# Fitting a Minibinder to a DUF4440 Protein

The target is a DUF4440 domain-containing protein from Colwelliaceae. Its site is a face of beta strands and adjoining loops, where hydrophobic side chains lie among polar and charged ones.

Target sequence: MKNFLKLAVFIFCSSSPAYANEQALAELDAYWAEAERAVLEGDFAAYKASYHEDAILVSGFKNVSYPIANALARWQQGFDDTKDGKITASVEFRFSKRFHDQTTAHETGLFFYSTTDENGNKSDFIAHMDALLVKKSGKWVMMMEFQKSQASQAQWDALM

Starting minibinder, 70 residues: MESSEEKGVDAMVKAVMKYLKERPGDEEALRFGKASIEYLKIKAKQALREGDLKLAEKAIRGIEKIKKLM

Folding the sequences together gives this model.
């Protein structure tokens, strides 16, 4: 008997816009969580890798833009000191607007940066930010970080 | 008197234009250009809703400048 037809079931994995949006948002959440971990643990290599090598920083405080490499060079000592246990550092992000497709993202919100220096003195800084990200070889990387202006505790609290 | 947002938009547009000029036809650069245009569209819409005509004009002009390089 030769009636064993194996029916090839074509299971189309539906990549509907809704599924793509959920996956992209989950990937972007993981991106920001990794940035938070890298700051907390003093992991400079991982933090640097979260940026495209040609990314730009825009400062609304100084009204300039410059390559991210300049900022990373300034930040490295703080990461090394955190890793060595000399200081503590943390950052948290809260977003008011998040727009994305499968390969680009624009996220608007606040960052809350906290440190404790070698003497135990705490310093908090809250800023308004915009971020532009692209997906490069399957990985989200920052292309533009805009640190716009100082934000208040009340503005931070409002974004829960 | 320019706000921090107006100055940031100007600085951002200048940097995006430089990046695109240096990388004609590059796929990754074009994705950044598209992302930058979408950012500026959203910025322009918000500025118009808030009556910030100067910021809206800067955003719209930024879109035009970037599109010319794409």
């Amino acid at each position: 008997m030769k009636n064993f037809l194996k029916l090839a079931v074509f299971i189309f994995c539906s990549s509907s816009p809704a599924y793509a949006n959920e996956q992209a948002l989950a990937e972007l959440d993981a991106y920001w969580a990794e940035a938070e971990r890298a700051v907390l643990e003093g992991d400079f290599a991982a933090y640097k890798a979260s940026y495209h090598e040609d990314a730009i920083l825009v400062s609304g405080f100084k009204n300039v833009s410059y390559p991210i490499a300049n900022a990373l060079a300034r930040w490295q000592q703080g990461f090394d000191d955190t890793k060595d246990g000399k200081i503590t550092a943390s950052v948290e992000f809260r977003f008011s607007k998040r727009f994305h497709d499968q390969t680009t993202a624009h996220e608007t919100g606040l960052f809350f940066y906290s440190t404790t220096d070698e003497n135990g003195n705490k310093s908090d800084f809250i800023a308004h930010m915009d971020a532009l990200l692209v997906k490069k070889s399957g990985k989200w990387v920052m292309m533009m970080e805009f640190q716009k202006s100082q934000a208040s505790q009340a503005q931070w609290d409002a974004l829960m | 008197m320019e706000s921090s947002e107006e100055k940031g938009v100007d600085a951002m547009v200048k940097a995006v234009m430089k990046y695109l000029k240096e990388r004609p036809g590059d796929e990754e650069a074009l994705r950044f250009g598209k992302a930058s245009i979408e950012y500026l569209k959203i910025k322009a819409k918000q500025a118009l809703r808030e009556g910030d005509l100067k910021l809206a004009e800067k955003a719209i002009r930024g879109i035009e400048k970037i599109k010319k390089l794409m």

The binder's first helix lies along target Ile56, Asn63 and Met144, and its second crosses target Thr104, His106 and Asp130. All structures here come from a model, and every effect on binding is computed from them rather than measured. Each candidate is made from the running best and compared with it.

## The second helix and its neighbours

Problem: Is Y39W beneficial, detrimental or neutral?

Solution: Strongly detrimental, by prediction. Binder Tyr39, on the second helix, rests against target His106, Asp130 and Leu132 and hydrogen-bonds to Asp130. With tryptophan, the model finds no reliable placement for the binder. The larger ring may fit poorly in these particular surroundings.

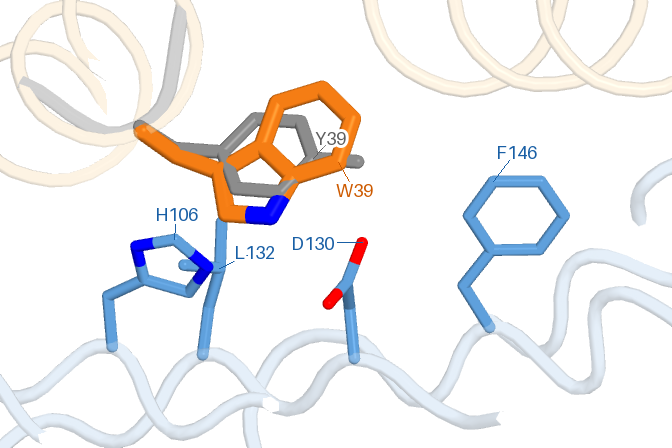
Y39W overlaid on the earlier pose, with the old side chain gray, the new one orange, and target His106, Asp130, Leu132 and Phe146 blue. Each close-up shows one of several predicted models, with close polar atoms joined by dashes; the text counts only contacts that most of the models share.

Problem: Is binding better after L53I, or not?

Solution: It is predicted to be worse. Binder Leu53, on the third helix, has no lasting contact with the target, yet isoleucine leaves the docking uncertain. Contacts do not explain this, though a beta-branched side chain might disturb the binder's own packing.

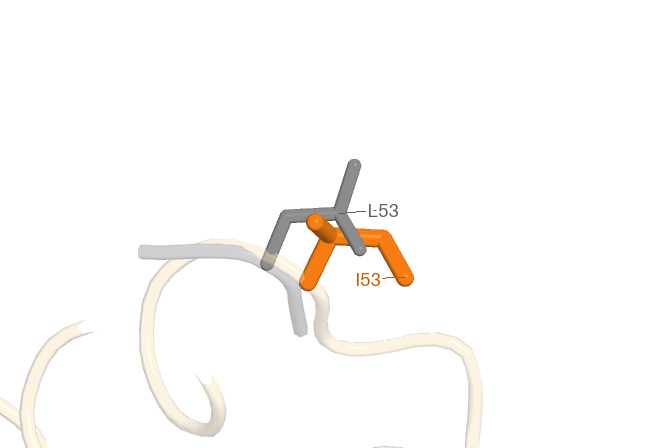
L53I, with no target residue near enough to draw.

Problem: Does A15Q/A35T/I42E reduce binding to the target?

Solution: No, predicted binding rises greatly, and this becomes the running best. Each position keeps its partners: binder Gln15 meets target Ile56, Thr35 meets target Thr104, and Glu42 meets target Phe99 and His106. Binder Phe32 gains target Leu132, while binder Glu28 loses its hydrogen bond to target His52. Replacing the alanines may fill spare room, but no mutation can be credited alone.

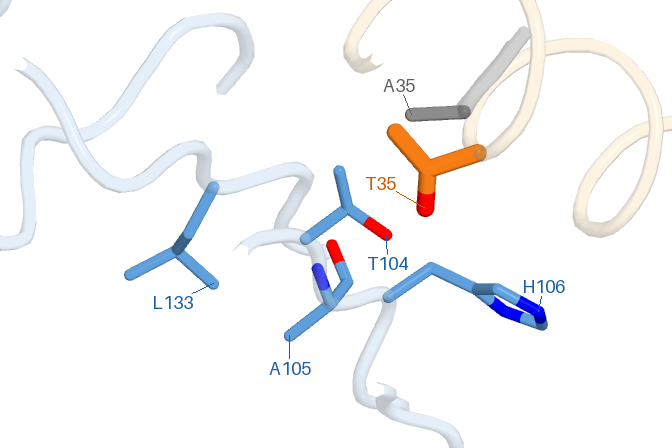
A35T beside target Thr104, Ala105, His106 and Leu133.

Problem: Which bin takes G8A/E38S/Y39W: stronger binder, weaker binder or no change?

Solution: Stronger binder, as modelled, and all three mutations carry forward. Binder Ala8 settles onto target Val58 and Phe146, which glycine only grazed. Binder Ser38 hydrogen-bonds to target His106, which glutamate hardly met. Trp39 keeps the tyrosine's contacts and adds target Met144, although binder Glu5 loses its salt bridge to target Lys148. Tryptophan fares badly in the starting design, so its fit apparently depends on the residues around it.

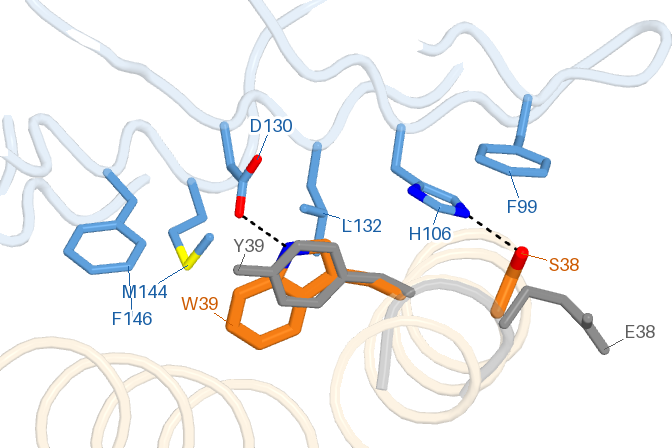
E38S/Y39W among target His106, Asp130, Leu132 and Met144.

## Across both contact helices

Problem: Should S4T/Q15N/E28D/S36Q be avoided?

Solution: Yes, computed binding drops sharply, and no dependable complex emerges. In the running best, binder Gln15 hydrogen-bonds to the backbone of target Asp54, and binder Glu28 lies against target Lys136. Their shorter replacements may fall out of reach. Added bulk at binder Ser4, by target Gly60, or Ser36, by target Leu132, could also contribute.

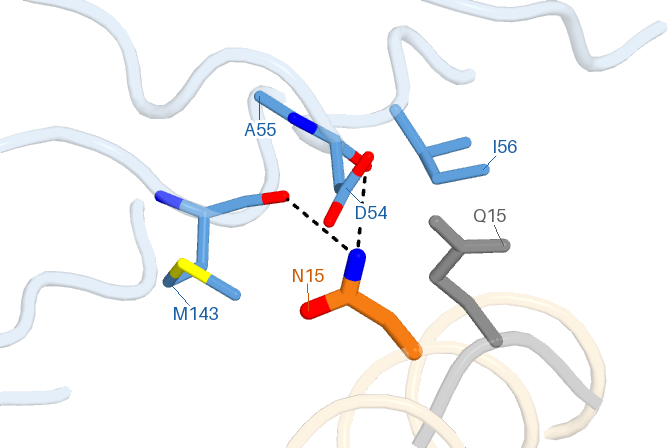
Q15N near target Asp54, Ala55, Ile56 and Met143.

Problem: Does S4V/M12F/K34L weaken the interaction?

Solution: Yes, the modelled interaction is far weaker. Binder Leu34 cannot make lysine's salt bridge to target Asp101 and also loses target Thr104. Binder position 4 trades target Phe146 for Asn63, while Phe12 keeps methionine's partners, target Leu132 and Met144. The lost charge pair is a plausible cause, though it is not isolated.

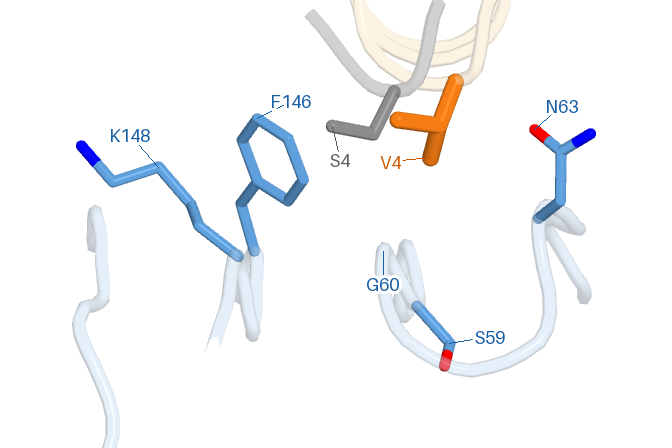
S4V near target Gly60, Asn63 and Phe146.

Problem: Which label suits E5I/E28M/F32N: beneficial, detrimental or neutral?

Solution: Detrimental, with a large predicted loss. Binder Glu5, Glu28 and Phe32 touch target Phe146, Lys136 and Met143 respectively, whereas the candidate cannot be placed with confidence. Small, polar asparagine may be a poor substitute for a ring against methionine.

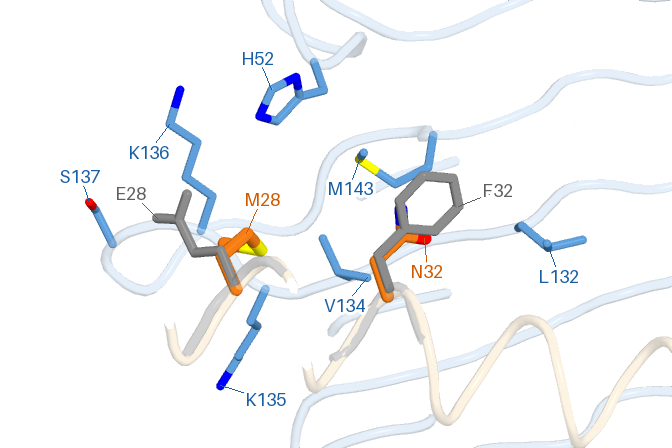
E28M/F32N overlaid on the earlier pose, near target His52, Val134, Lys136 and Met143.

Problem: Does binding improve after R31H/F32L/K34Y/E42S, or not?

Solution: It does not; it is predicted to be much worse. Binder His31 hydrogen-bonds to target Thr103 but lacks arginine's reach to Val134 and the Lys135 backbone. Binder Tyr34 gives up the salt bridge to target Asp101, and Ser42 loses target Phe99 and most of its contact with His106. Binder Leu32 holds target Met143 and adds Val134, which suggests that the other losses matter more.

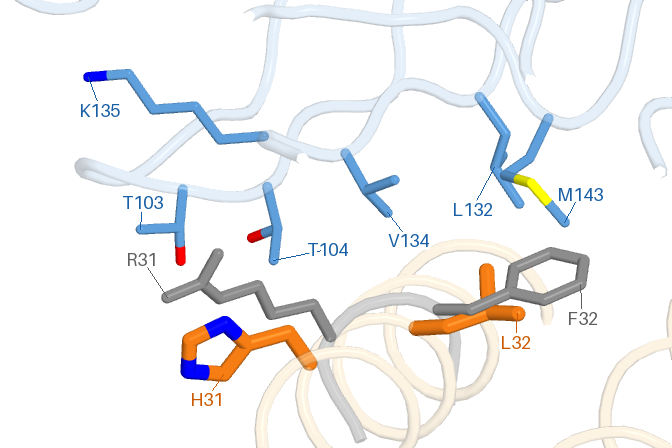
R31H/F32L beside target Thr103, Thr104, Val134 and Met143.

## The middle of the sheet and its borders

Problem: Does W39R reduce binding?

Solution: Yes, predicted binding falls steeply. Binder Arg39 leaves target Asp130, Leu132 and Met144, lying instead on Phe99 and His106 and hydrogen-bonding to Thr108. The whole binder shifts, and its Met12 loses target Leu132 and Met144. A positive charge looks attractive near aspartate, but this partly hydrophobic patch seems to need a ring.

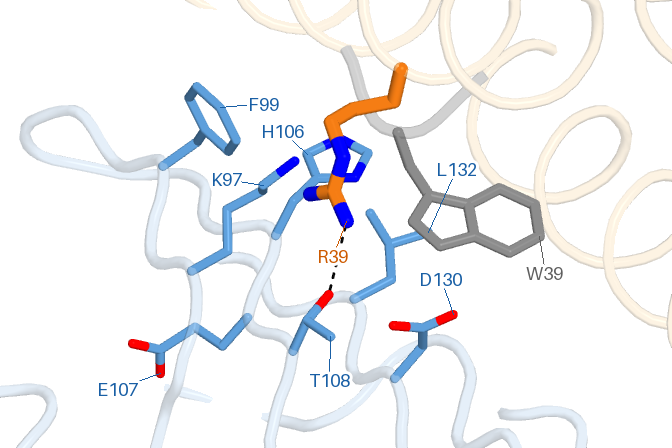
W39R among target Phe99, His106, Thr108 and Asp130.

Problem: Does A8K/F32V/W39Y/E42Q give a stronger binder, a weaker binder or no change?

Solution: A far weaker binder in the model, with no trustworthy docking. Lysine brings length and charge where binder Ala8 meets target Val58 and Phe146, and valine removes the ring facing target Met143. Either could hurt, but neither can be separated from the mutations beside target His106.

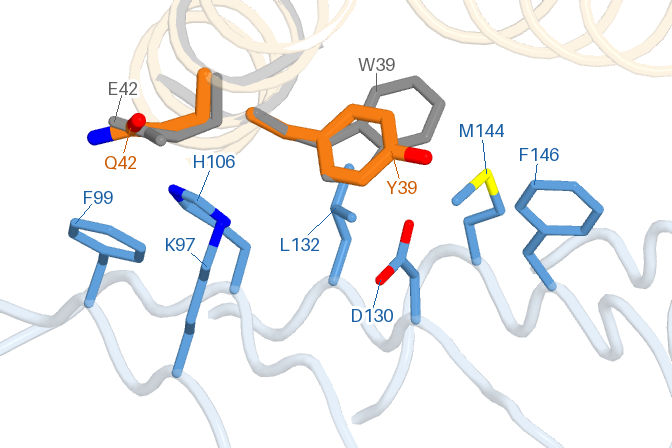
W39Y/E42Q overlaid on the earlier pose, near target Phe99, His106, Asp130 and Met144.

Problem: Is S4E/E28Y/S38R/K43Y a combination to avoid?

Solution: Yes, expected binding drops heavily, and the binder's position becomes uncertain. Large charged residues replace binder Ser4, against target Gly60 and Phe146, and Ser38, bonded to target His106. Tyrosine also cannot keep binder Lys43's salt bridge to target Asp130. Crowding and lost charge pairing are both possible causes.

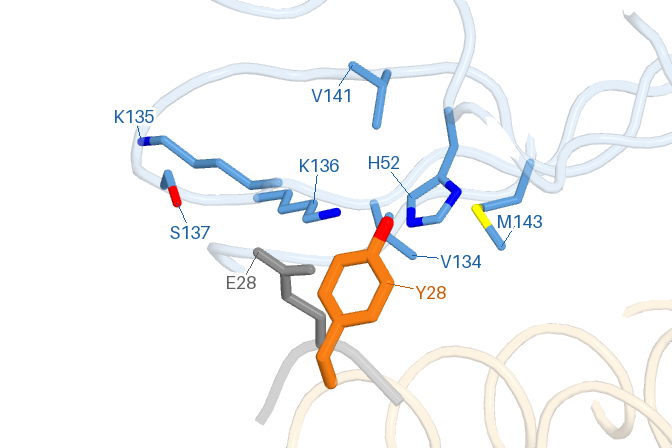
E28Y near target His52, Val134, Lys136 and Met143.

## Along the first helix

Problem: Does E2D weaken the interaction?

Solution: No, the predicted interaction is essentially unaffected, and the running best stays. Binder Glu2, in the loop before the helix, has a backbone hydrogen bond with target Asn63, whereas Asp2 only brushes it. That bond appears to contribute little.

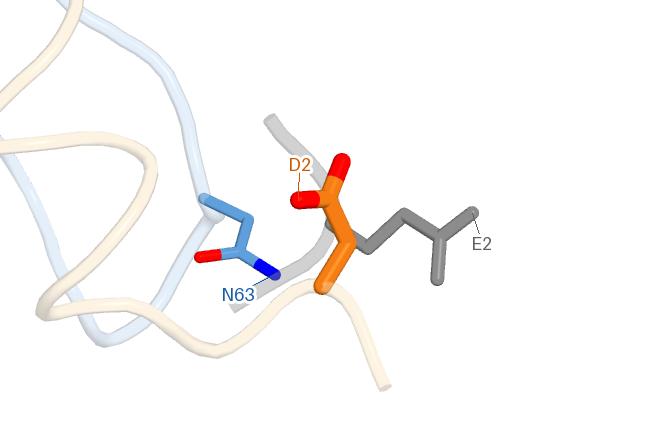
E2D beside target Asn63.

Problem: Would you call A8E beneficial, detrimental or neutral?

Solution: Severely detrimental, by prediction. Binder Ala8 sets its methyl group against target Val58 and Phe146, and with glutamate no convincing complex forms. This spot probably cannot accommodate a long, charged side chain, which also fits the candidate containing A8K.

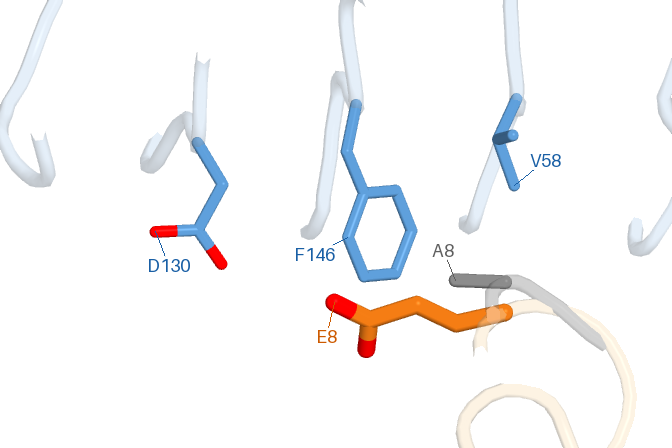
A8E near target Val58, Asp130 and Phe146.

Problem: Is binding better after K7V, or not?

Solution: Better, yes, as computed, and Val7 joins the running best. Binder Lys7 touches target Asn63, while valine touches both Asn63 and Val64. A compact hydrophobic group may sit more snugly on this strand than flexible lysine does.

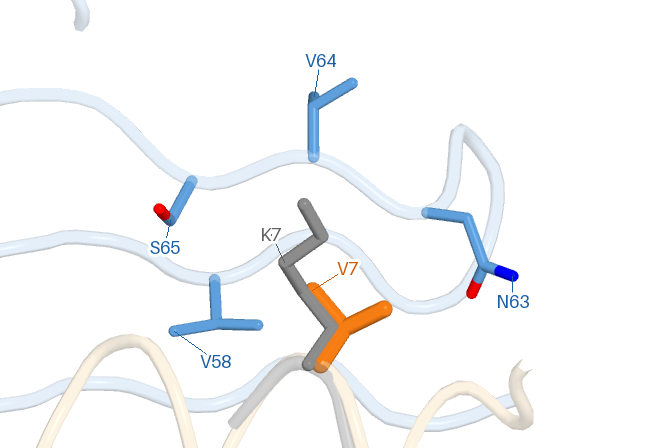
K7V beside target Val58, Asn63, Val64 and Ser65.

Problem: Does E2K/M12I/Y19V/F32Y reduce binding?

Solution: No, it increases predicted binding, and all four mutations are kept. Binder Tyr32 stays on target Met143 and adds hydrogen bonds to the backbones of Asp54 and Met143. Binder Val19 keeps target Asp54 but releases His52 and Met143, perhaps making room for the new hydroxyl. Binder Ile12 adds target Ile56 to Leu132 and Met144, and Lys2 retains the backbone bond with target Asn63. The gain belongs to the set.

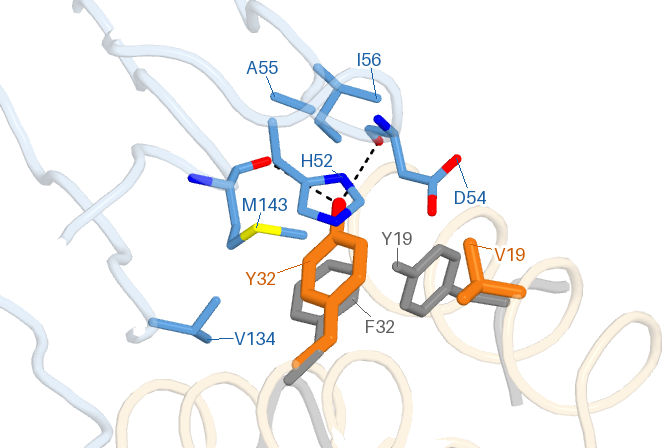
Y19V/F32Y near target His52, Asp54, Ile56 and Met143.

## The central strands and flanking loops

Problem: Where does Q15A/V19I/Y32F/W39Y belong: stronger binder, weaker binder or no change?

Solution: No real change is predicted, so the running best stands. Binder positions 15 and 32 lose their hydrogen bonds to the target backbone, while Ile19 stays on target Asp54. Binder Tyr39 loses target Met144 and Phe146 but still bonds to Asp130. The thinner contacts do not explain the tie, though both aromatic positions do retain a ring.

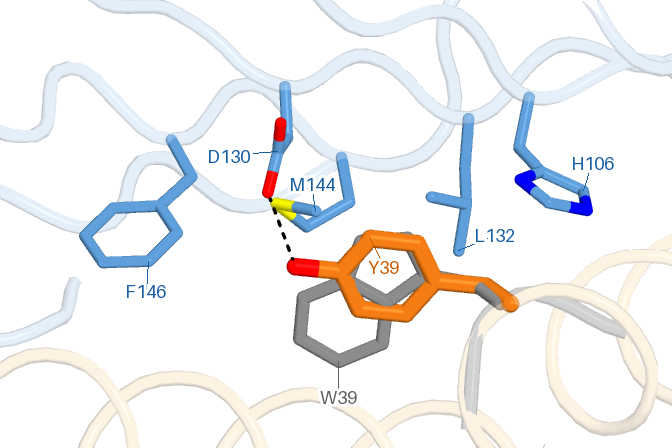
W39Y among target His106, Asp130, Leu132, Met144 and Phe146.

Problem: Should R31M/K43I/R49K be avoided?

Solution: Not necessarily; it is neutral in the model and is not carried forward. Binder Met31 keeps arginine's packing against target Thr103, Thr104 and Val134 without the bond to Lys135. Binder Ile43 loses the salt bridge to target Asp130, but positions 43 and 49 no longer hold positive charge near target Lys148 and Lys97. These effects may cancel.

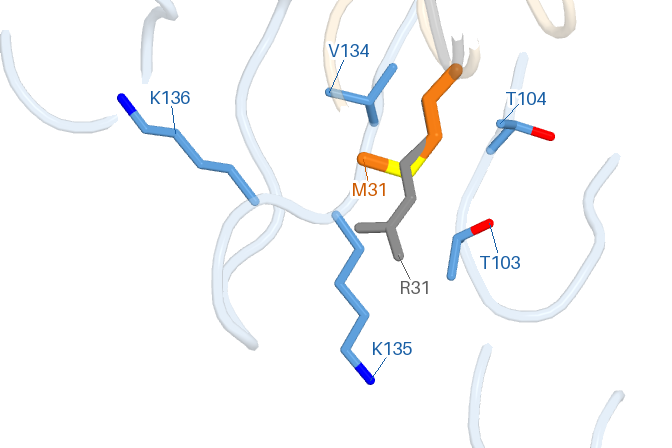
R31M beside target Thr103, Thr104, Val134 and Lys135.

Problem: Does K2L/R31W/W39Q weaken the interaction?

Solution: Yes, the computed interaction weakens greatly. Binder Gln39 bonds to the backbones of target Ala105 and Leu133 but keeps only Leu132 of tryptophan's partners. Binder Trp31 merely skims target Val134 and Lys135, Leu2 scarcely reaches target Asn63, and Lys34 loses its salt bridge to target Asp101. The new hydrogen bonds apparently cannot make up for so much lost contact.

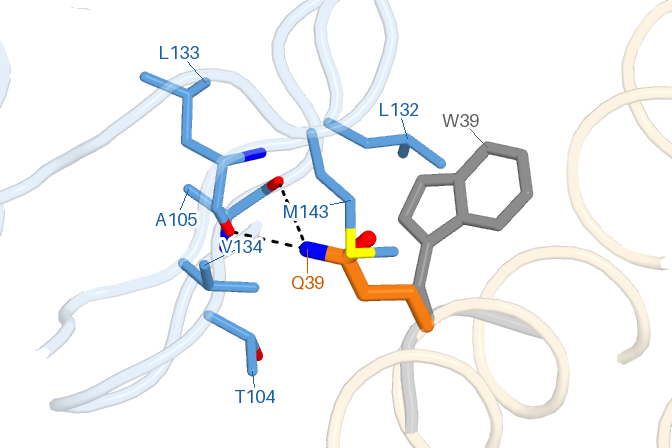
W39Q with the old binder overlaid on the new pose, near target Ala105, Leu132 and Leu133.

Problem: Is K2Q/R23K/E28Y beneficial, detrimental or neutral?

Solution: Neutral, by prediction, leaving the running best in place. Binder Tyr28 keeps target His52 and Lys136, adds Val134 and Met143, and hydrogen-bonds to Asp54. However, binder Lys23 loses arginine's salt bridge to target Asp54 and approaches the like-charged Lys136, and binder Tyr32 loses its bonds to the target backbone. Binder Gln2 bonds as lysine did. Gains and losses seem to balance.

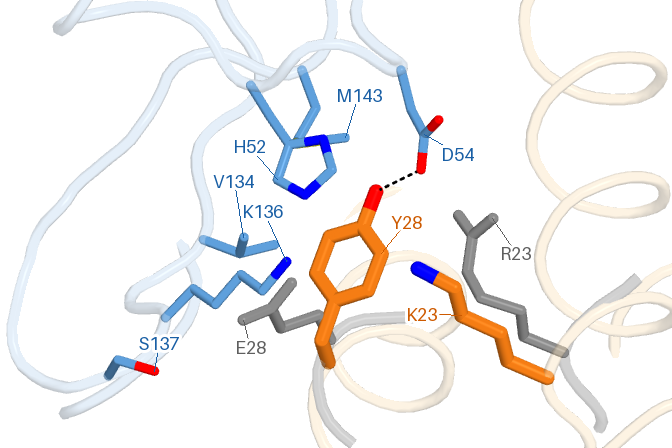
R23K/E28Y near target His52, Asp54, Lys136 and Met143.

## The whole interface

The overall best is the candidate completed by E2K/M12I/Y19V/F32Y, which also carries A15Q/A35T/I42E, G8A/E38S/Y39W and K7V. Its interface is modelled with confidence, and it is predicted to bind far better than the starting design.

Final sequence: MKSSEEVAVDAIVKQVMKVLKERPGDEEALRYGKTSISWLKEKAKQALREGDLKLAEKAIRGIEKIKKLM

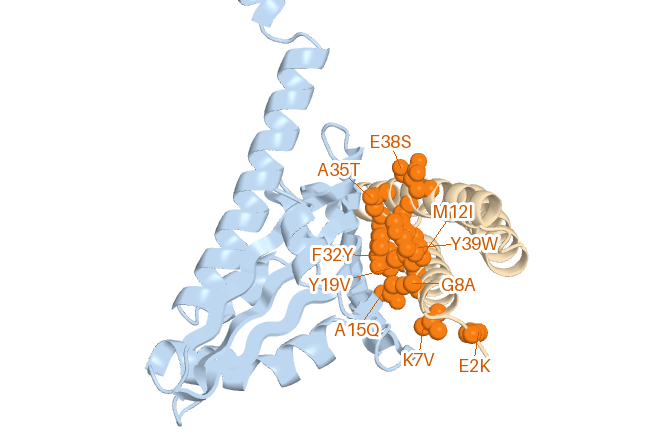
The final complex, with the target pale blue, the binder pale orange, and side chains that differ from the start as orange spheres.

The predictions favor an aromatic hydrogen-bond donor at binder position 39, facing target His106, Asp130 and Leu132. Tyrosine or tryptophan can serve, depending on the surrounding residues. They also favor phenylalanine or tyrosine at binder position 32, against target Met143. Along the first helix, the preference is for compact hydrophobic residues: Val7 by target Val64, Ala8 on target Val58 and Phe146, and Ile12 on target Ile56, Leu132 and Met144.

Around this core, the favored designs place small polar residues at binder positions 35 and 38, a long flexible one at 31, and Lys34 opposite target Asp101, although this evidence comes from grouped mutations. Binder position 2 appears tolerant. The predictions argue against long charged side chains at binder position 8, removing the ring at 39 and probably at 32, and assuming that a conservative mutation away from the interface, such as L53I, is harmless.